The target was an HNH endonuclease.

Target sequence: MRERYLDVAIKMSELGAPHLRATHRHSRQFLRGVTDFDNEGNYAWKRGHYASESYQFSENAHPSRNLKDYSGILHGEHVIPLKLVFERWVEMVENGETPASQRNFLDRHLIVVWITIEEQQRVDRELKLRTKMPKGWTWNDDRFARLTVANIKIQELSEH

Starting minibinder sequence: MSILEKLFKIIVEFIENPPEEMFKLFLSMIDDLGKFLGVSKEKVEKIKKELKKKYEENEKKKKS

The predicted pose of the binder on its target:
């Protein structure tokens, strides 16, 4: 499902950056399709299908990975705030970046890590990183910087 | 082909059976893009009706 949403995002960019900006709230929310659905097209938060090896968990969230429903227990945290990924992508479209470059950018930066509610509060409220990256961060830096400064360790994948 | 019709074609070809939340998002994108381009409400509603019809047909196929 991730690959299909990436392909559609690139097809939508072929309509041009002005069209993405004209529908910006909806186009931004469309990018959730890259992160939020299982291979059957079901919303992952309601079904617990994200217990698959394709999703990352923090060490503290990992014991809960097999729950049928993550609501109220785990939070699917975009490692980079969705608004920032969208705005950078639209800039890439405006600058004439190739479809392959755009797709690689989206694929690399549209990542969700399952964290605990306590960890979410540490990022969002204590560190105030709900909508921004740490000061001085650039697109060449660690994608996981918001989690790293919050001392949130990502569980190593058993099969890569 | 108009840009609005291109967006409709992309939705139909790519996502036969989107989650309901995503389908509502597509309808809203068609509305906003239609307003931006100055497309008549009549044409916008026709495109949305066709998309709704295809979505409902696909939902019935899932249950069969």
């Amino acid at each position: 499902m991730r690959e299909r949403y990436l392909d559609v995002a690139i097809k939508m960019s072929e309509l041009g950056a002005p069209h993405l900006r004209a529908t910006h709230r909806h186009s931004r929310q469309f990018l959730r399709g890259v992160t939020d659905f299982d291979n059957e097209g079901n919303y992952a938060w309601k079904r617990g299908h994200y217990a698959s090896e394709s999703y990352q968990f923090s060490e503290n969230a990992h014991p809960s990975r097999n729950l049928k429903d993550y609501s109220g227990i785990l939070h699917g945290e975009h490692v980079i705030p969705l608004k920032l990924v969208f705005e950078r992508w639209v800039e890439m479209v405006e600058n004439g970046e190739t479809p392959a470059s755009q797709r690689n950018f989206l694929d690399r930066h549209l990542i969700v890590v399952w964290i605990t509610i306590e960890e979410q509060q540490r990022v969002d409220r204590e560190l105030k990183l709900r909508t921004k990256m740490p000061k001085g961060w650039t697109w060449n830096d660690d994608r996981f910087a918001r989690l790293t400064v919050a001392n949130i360790k990502i569980q190593e994948l058993s099969e890569h | 082909m108009s840009i609005l019709e291109k967006l409709f074609k992309i939705i139909v070809e790519f996502i036969e059976n989107p989650p309901e939340e995503m389908f509502k998002l597509f309808l809203s994108m068609i509305d906003d893009l239609g307003k931006f381009l100055g497309v008549s409400k009549e044409k916008v509603e026709k495109i949305k009706k066709e998309l709704k019809k295809k979505y409902e047909e696909n939902e019935k196929k899932k249950k069969s």

All structures and outcomes described here were predicted by computation, and none was measured in an experiment.

## Mutant 1: L7→V + L33→A

The double edit L7→V + L33→A gave a large predicted loss. In the starting binder, L7 on helix 1 lay against the target's L15, and L33 on helix 2 against the target's H19. With both side chains shortened, the complex could no longer be modelled with confidence. Removing nonpolar surface from both helices probably undermined the fit, though the cost could not be divided between the edits. The starting design remained the running best.

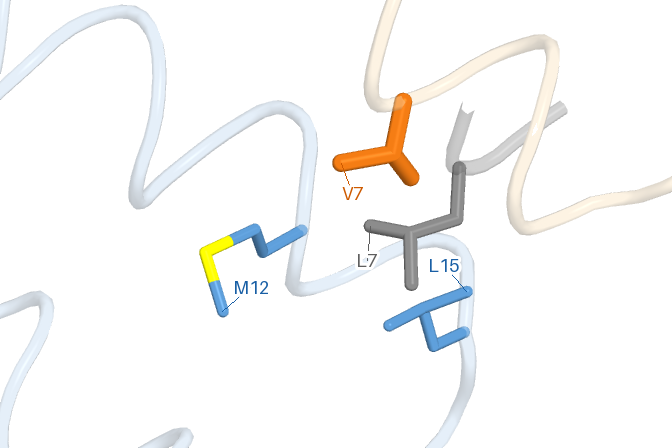
The binder's L7→V beside target M12 and L15, with the old side chain in gray, the new one in orange and target residues in blue. Throughout, dashed lines are the polar contacts of just the one model drawn; the text counts only contacts that most of the models share.

## Mutant 2: I10→Q + L33→Q

Predicted binding was far weaker with I10→Q + L33→Q, and the pair was dropped. The binder's I10, on helix 1, had rested against target K11, whose long aliphatic stem can serve as a hydrophobic surface. Glutamine put a polar amide there and another where L33 had met target H19, and no reliable binding mode emerged. Amides are costly to bury without hydrogen-bond partners, so either edit, or both, may have been responsible.

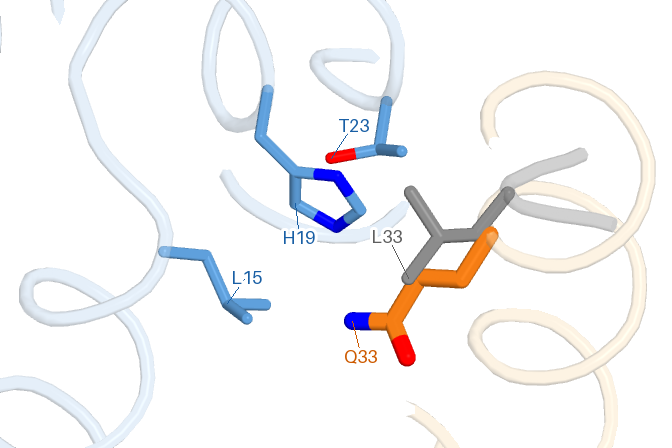
The binder's L33→Q near target L15, H19 and T23.

## Mutant 3: E21→R

E21→R left predicted binding essentially unchanged. The binder's E21, early in helix 2, only grazed Y43 in a target loop, whereas arginine settled against it. Arginine often pairs well with aromatic rings, but a contact at the rim may be too exposed to count for much. The running best kept its glutamate.

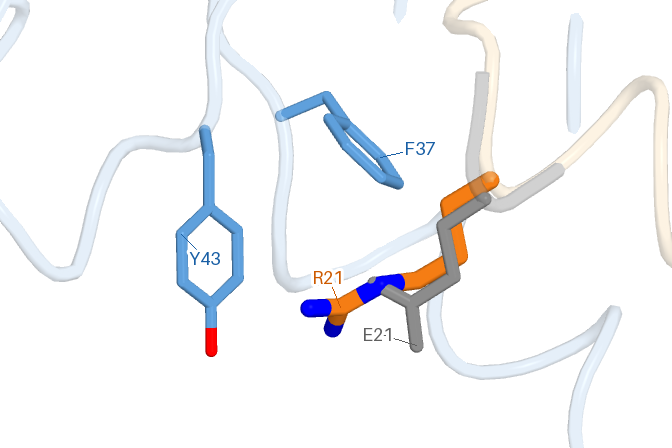
The binder's E21→R with target F37 and Y43.

## Mutant 4: I15→K

I15→K brought a predicted loss and was not kept. The binder's I15, in the loop after helix 1, had only brushed target Y5 and F30, yet the lysine mutant could not be placed confidently on the target. Such light contacts hardly explained the result. A charge may have been unwelcome beside those aromatic rings, or the isoleucine may have supported the binder's own fold.

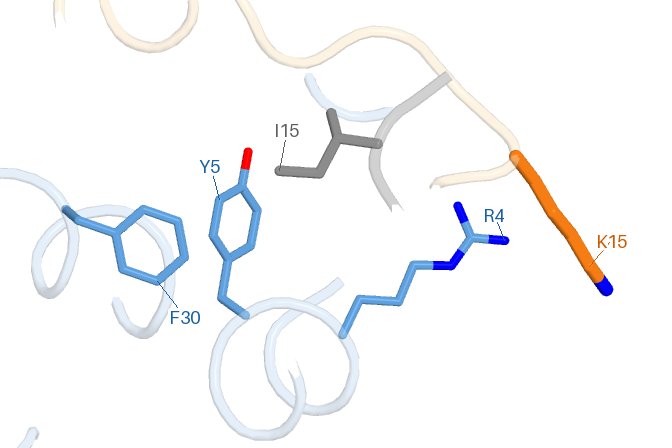
The binder's I15→K, laid onto the earlier design's pose, with target R4, Y5 and F30.

## Mutant 5: S28→Q

With S28→Q, predicted binding stayed about level. The binder's S28 on helix 2 already touched target H26, and glutamine kept that contact while adding a hydrogen bond to the same residue. The bond may only have repaid the cost of ordering a flexible side chain and stripping away its water. The edit was not carried forward.

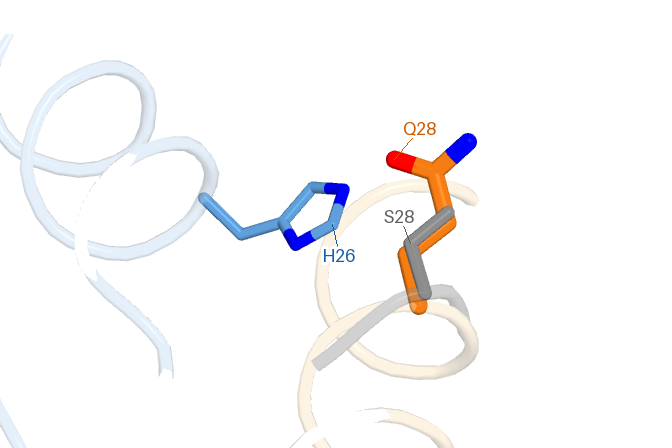
The binder's S28→Q next to target H26.

## Mutant 6: D32→P

D32→P produced neither a predicted gain nor a loss, and the aspartate stayed. On helix 2, the binder's D32 had hydrogen-bonded to target H26; proline gave up that bond but lay against target T23 and H26. Elsewhere, binder L7 and I10 reached target M12 and binder F26 reached target V8, while binder S28 left target H26. Proline usually strains a helix, so the tolerance was surprising. Either the new packing compensated or the hydrogen bond had been worth little.

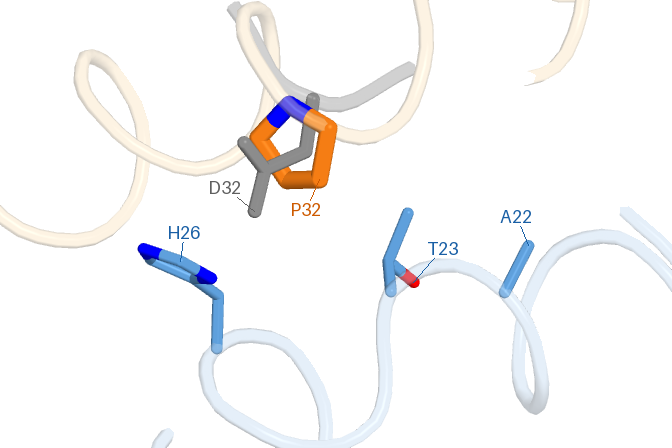
The binder's D32→P with target A22, T23 and H26.

## Mutant 7: L25→Q

Predicted binding weakened with L25→Q. The binder's L25, on helix 2, had spanned target H26, Q29 and F30, but glutamine held on to Q29 alone. Leucine's branched, nonpolar end was presumably the better match for the two rings, and the running best retained it.

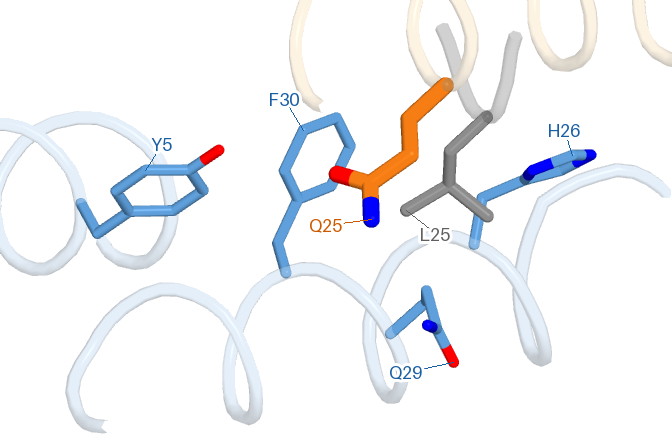
The binder's L25→Q among target Y5, H26, Q29 and F30.

## Mutant 8: N17→T

N17→T gave a predicted gain and became the running best. In the binder's loop between helices 1 and 2, N17 had made no lasting contact with the target. Threonine both hydrogen-bonded to target R4 and leaned against it, which suited a side chain carrying a hydroxyl and a methyl group. Binder I10 also picked up target M12 and binder M29 reached target T23 and S27, although binder K6 lost target L15. The benefit probably came from engaging an idle loop position, perhaps helped by this wider resettling.

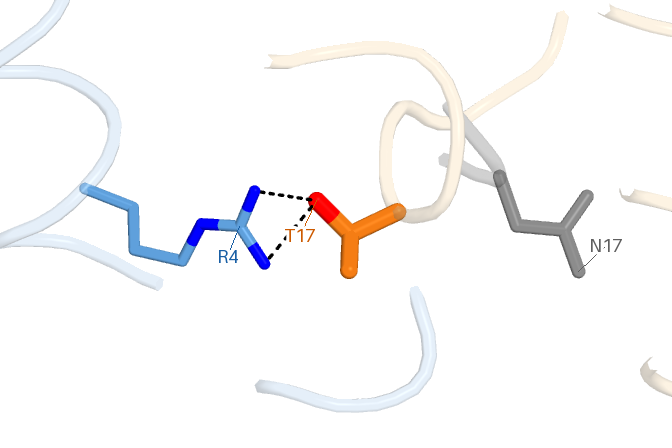
The binder's N17→T beside target R4.

## Mutant 9: E13→K

The charge reversal E13→K led to a predicted loss against the new running best and was discarded. The binder's E13, on helix 1, had been only loosely in touch with target R4 and K11. Lysine placed a positive charge close to that of K11, so repulsion likely replaced a favorable attraction. Charges can act across a gap, which would explain why so marginal a contact mattered.

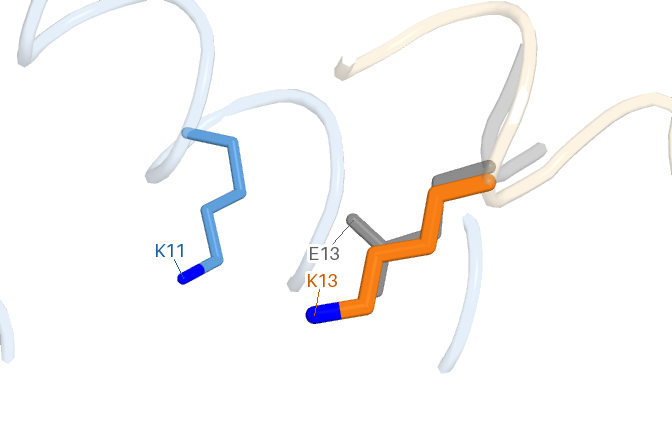
The binder's E13→K near target K11.

## Mutant 10: S28→G

Predicted binding grew stronger with S28→G, which joined T17 in the running best. Where serine had rested against target H26, glycine hydrogen-bonded to it through the binder's backbone. Binder T17 also gained contact with target Y5. Glycine normally costs helix stability, but here it may have let H26 approach the main chain. Since glutamine's hydrogen bond had brought no benefit, the close approach seemed more important than simply having a bond.

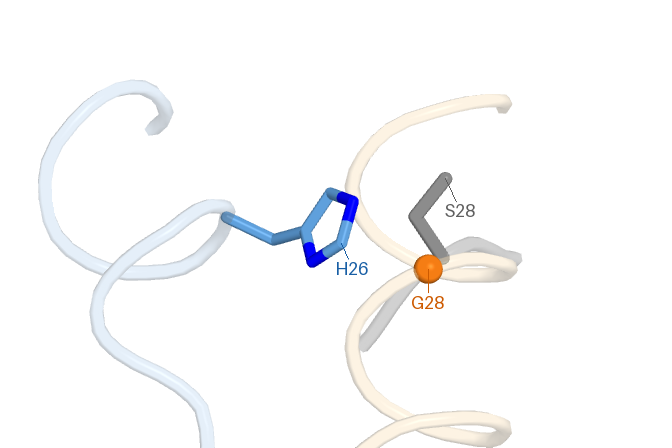
The binder's S28→G next to target H26.

## Mutant 11: I10→W

I10→W caused a large predicted loss and was set aside. In the running best, the binder's I10 sat among target K11, M12 and L15. Tryptophan kept K11 and M12 but traded L15 for V8. Across the interface, binder T17, M22 and F26 lost target Y5, R32 and V8, respectively, while binder I3 gained target L15 and binder M29 gained target F30. The indole was probably too bulky and shifted the binder. Taken with the earlier glutamine mutant, this suggested a site suited to a medium-sized hydrophobic residue.

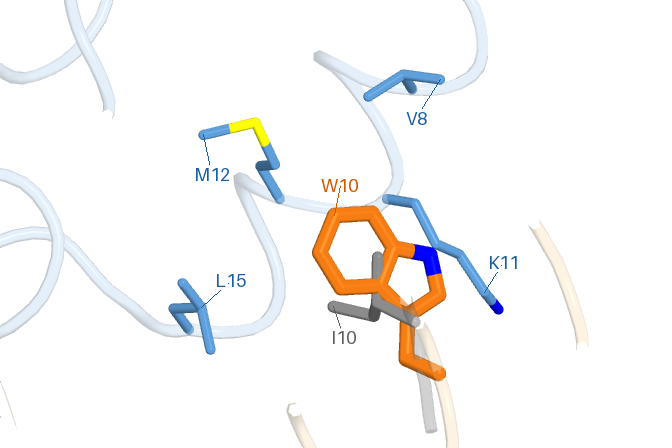
The binder's I10→W with target V8, K11, M12 and L15.

## Mutant 12: I3→A

I3→A made no appreciable difference to predicted binding. Near the start of the binder's helix 1, alanine still touched target H19 as isoleucine had, and far away binder E21 came against target Y43. The extra bulk of isoleucine apparently contributed little at this edge. The running best was unchanged.

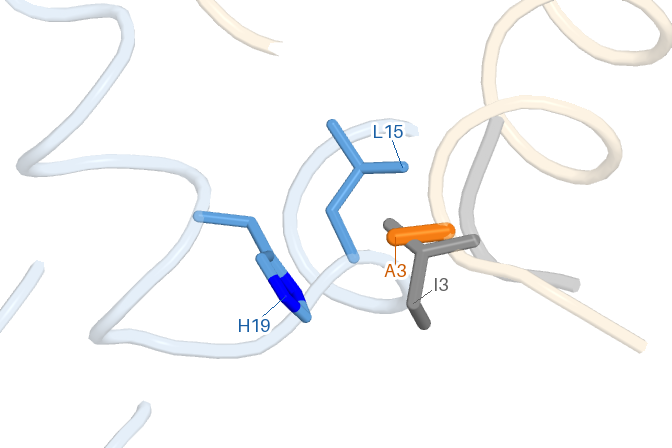
The binder's I3→A near target L15 and H19.

## Mutant 13: I3→M + F36→Y

Together, I3→M + F36→Y weakened predicted binding, and neither was kept. Methionine extended the reach of binder position 3 from target H19 to L15 as well. On helix 2, tyrosine met target H19 and A22 just as phenylalanine had. Binder M29 gained target F30, while binder T17 lost target Y5. These contacts gave no clear explanation; methionine's flexibility or tyrosine's added hydroxyl could each have carried a cost.

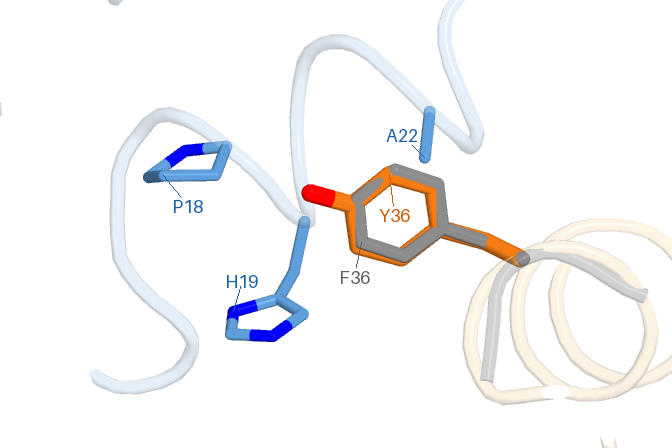
The binder's F36→Y with target P18, H19 and A22.

## Mutant 14: P18→L + L33→F

A large predicted loss followed P18→L + L33→F, and the running best stood. The binder's loop residue P18 had skimmed target Y5, whereas leucine found no stable partner. At binder position 33, phenylalanine spread from target H19 onto L15 and T23. Binder I3 gained target L15 and binder P19 gained target Y5, but binder I10, T17 and M22 lost target M12, Y5 and R32, respectively. The larger ring may have pushed the binder out of position, or removing proline may have loosened the loop; the two effects could not be separated.

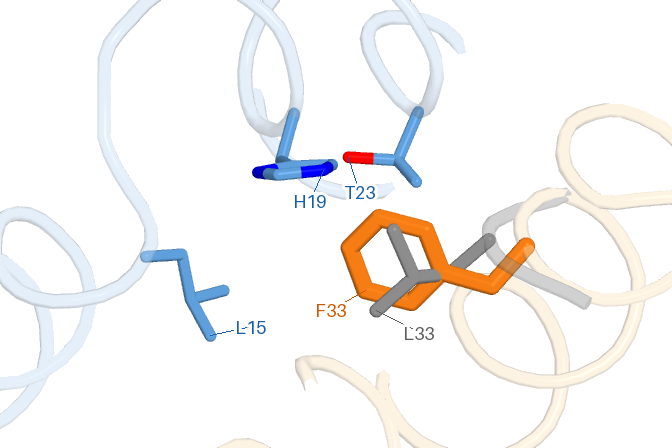
The binder's L33→F against target L15, H19 and T23.

## Mutant 15: L7→I

L7→I resulted in a predicted loss, so leucine stayed. Both isomers contacted target L15 from the binder's helix 1. Binder I3 also gained that residue, while binder T17 slipped off target Y5. The contacts at position 7 did not account for the loss, but shape might have. Isoleucine, like the valine tried earlier, branches next to the backbone, which is less comfortable in a helix and puts its bulk in a different place.

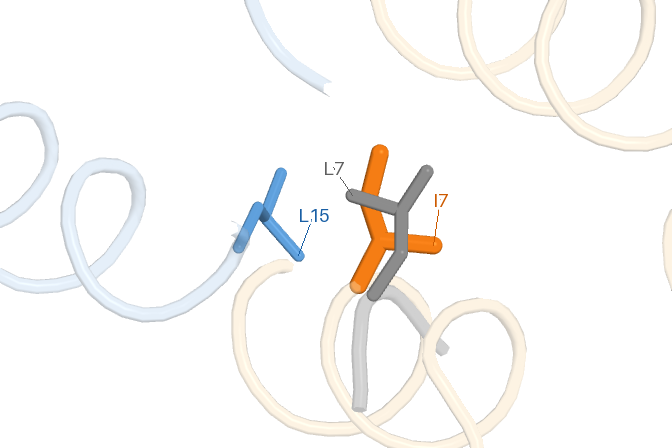
The binder's L7→I beside target L15.

## Mutant 16: D32→E

Predicted binding held steady with D32→E, and the edit was not adopted. The binder's D32 touched target T23 and hydrogen-bonded to target H26. The longer glutamate kept both interactions, lay along target R25 and H26, and added a hydrogen bond to the H26 backbone. With proline also tolerated, this position appeared permissive, and extra contacts there earned nothing.

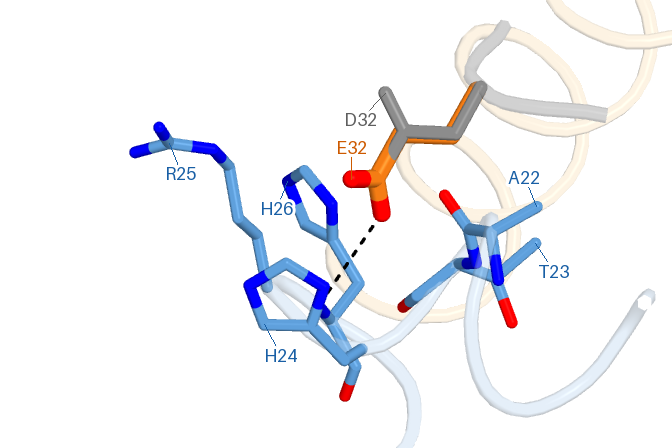
The binder's D32→E with target A22, T23, H24, R25 and H26.

## Mutant 17: T17→M + K63→A

T17→M + K63→A delivered a predicted gain, and both edits entered the running best. Methionine in the binder's loop gave up threonine's hydrogen bond to target R4, but stayed against R4 and Y5 and reached target V8. Binder position 63, on helix 3, had no persistent target contact as lysine or alanine. Methionine's longer nonpolar reach was therefore the likelier cause, though neither edit was tried alone. Threonine and methionine shared packing against R4, which suggested that this mattered more than the hydrogen bond.

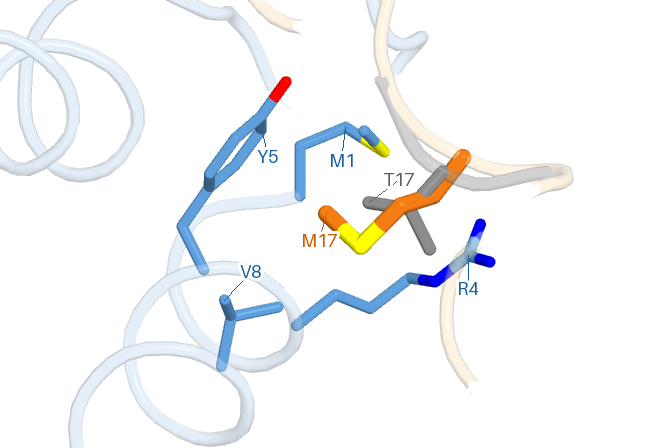
The binder's T17→M with target M1, R4, Y5 and V8.

## The overall best design

Mutant 17 was the overall best, differing from the start by N17→M + S28→G + K63→A. Its predicted binding was far stronger than the starting design's, and its interface was modelled with confidence.

Final sequence: MSILEKLFKIIVEFIEMPPEEMFKLFLGMIDDLGKFLGVSKEKVEKIKKELKKKYEENEKKKAS

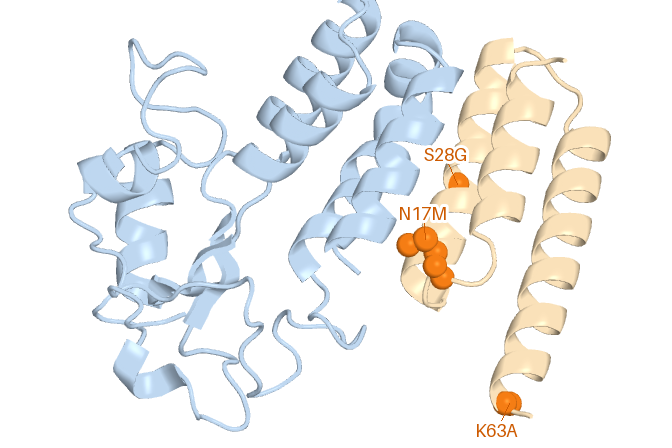
The whole final complex, with the target in pale blue, the binder in pale orange and side chains that differ from the start as orange spheres.

## What this target wants from a binder

The predictions favored a closely fitted hydrophobic face across the target's helices. On binder helix 1, that meant leucine at 7 against target L15 and a medium-sized aliphatic residue at 10 among target K11, M12 and L15. On helix 2, it meant a nonpolar residue at 25 over target H26 and F30. Leucine at 33 and phenylalanine at 36, both against target H19, were the safest choices, although they were only ever changed alongside other edits. Binder F14, P19, M22, F26 and M29 completed this face but were never varied.

The predicted gains came with a side chain at binder position 17 that could lie along target R4 and Y5, and with glycine at 28, whose backbone bonded to target H26. Acidic residues suited the target's basic patch: in the final model, binder E13 formed a salt bridge with target K11, and binder E16 with target R4. Binder positions 21 and 32 tolerated the edits tried, as position 3 did alanine, without predicted benefit.

The predictions argued against lysine at binder positions 13 and 15, a polar residue at 25, tryptophan at 10 and branching next to the backbone at 7. They favored fit over added contacts, since extra hydrogen bonds from glutamine at 28 and glutamate at 32 left predicted binding where it was.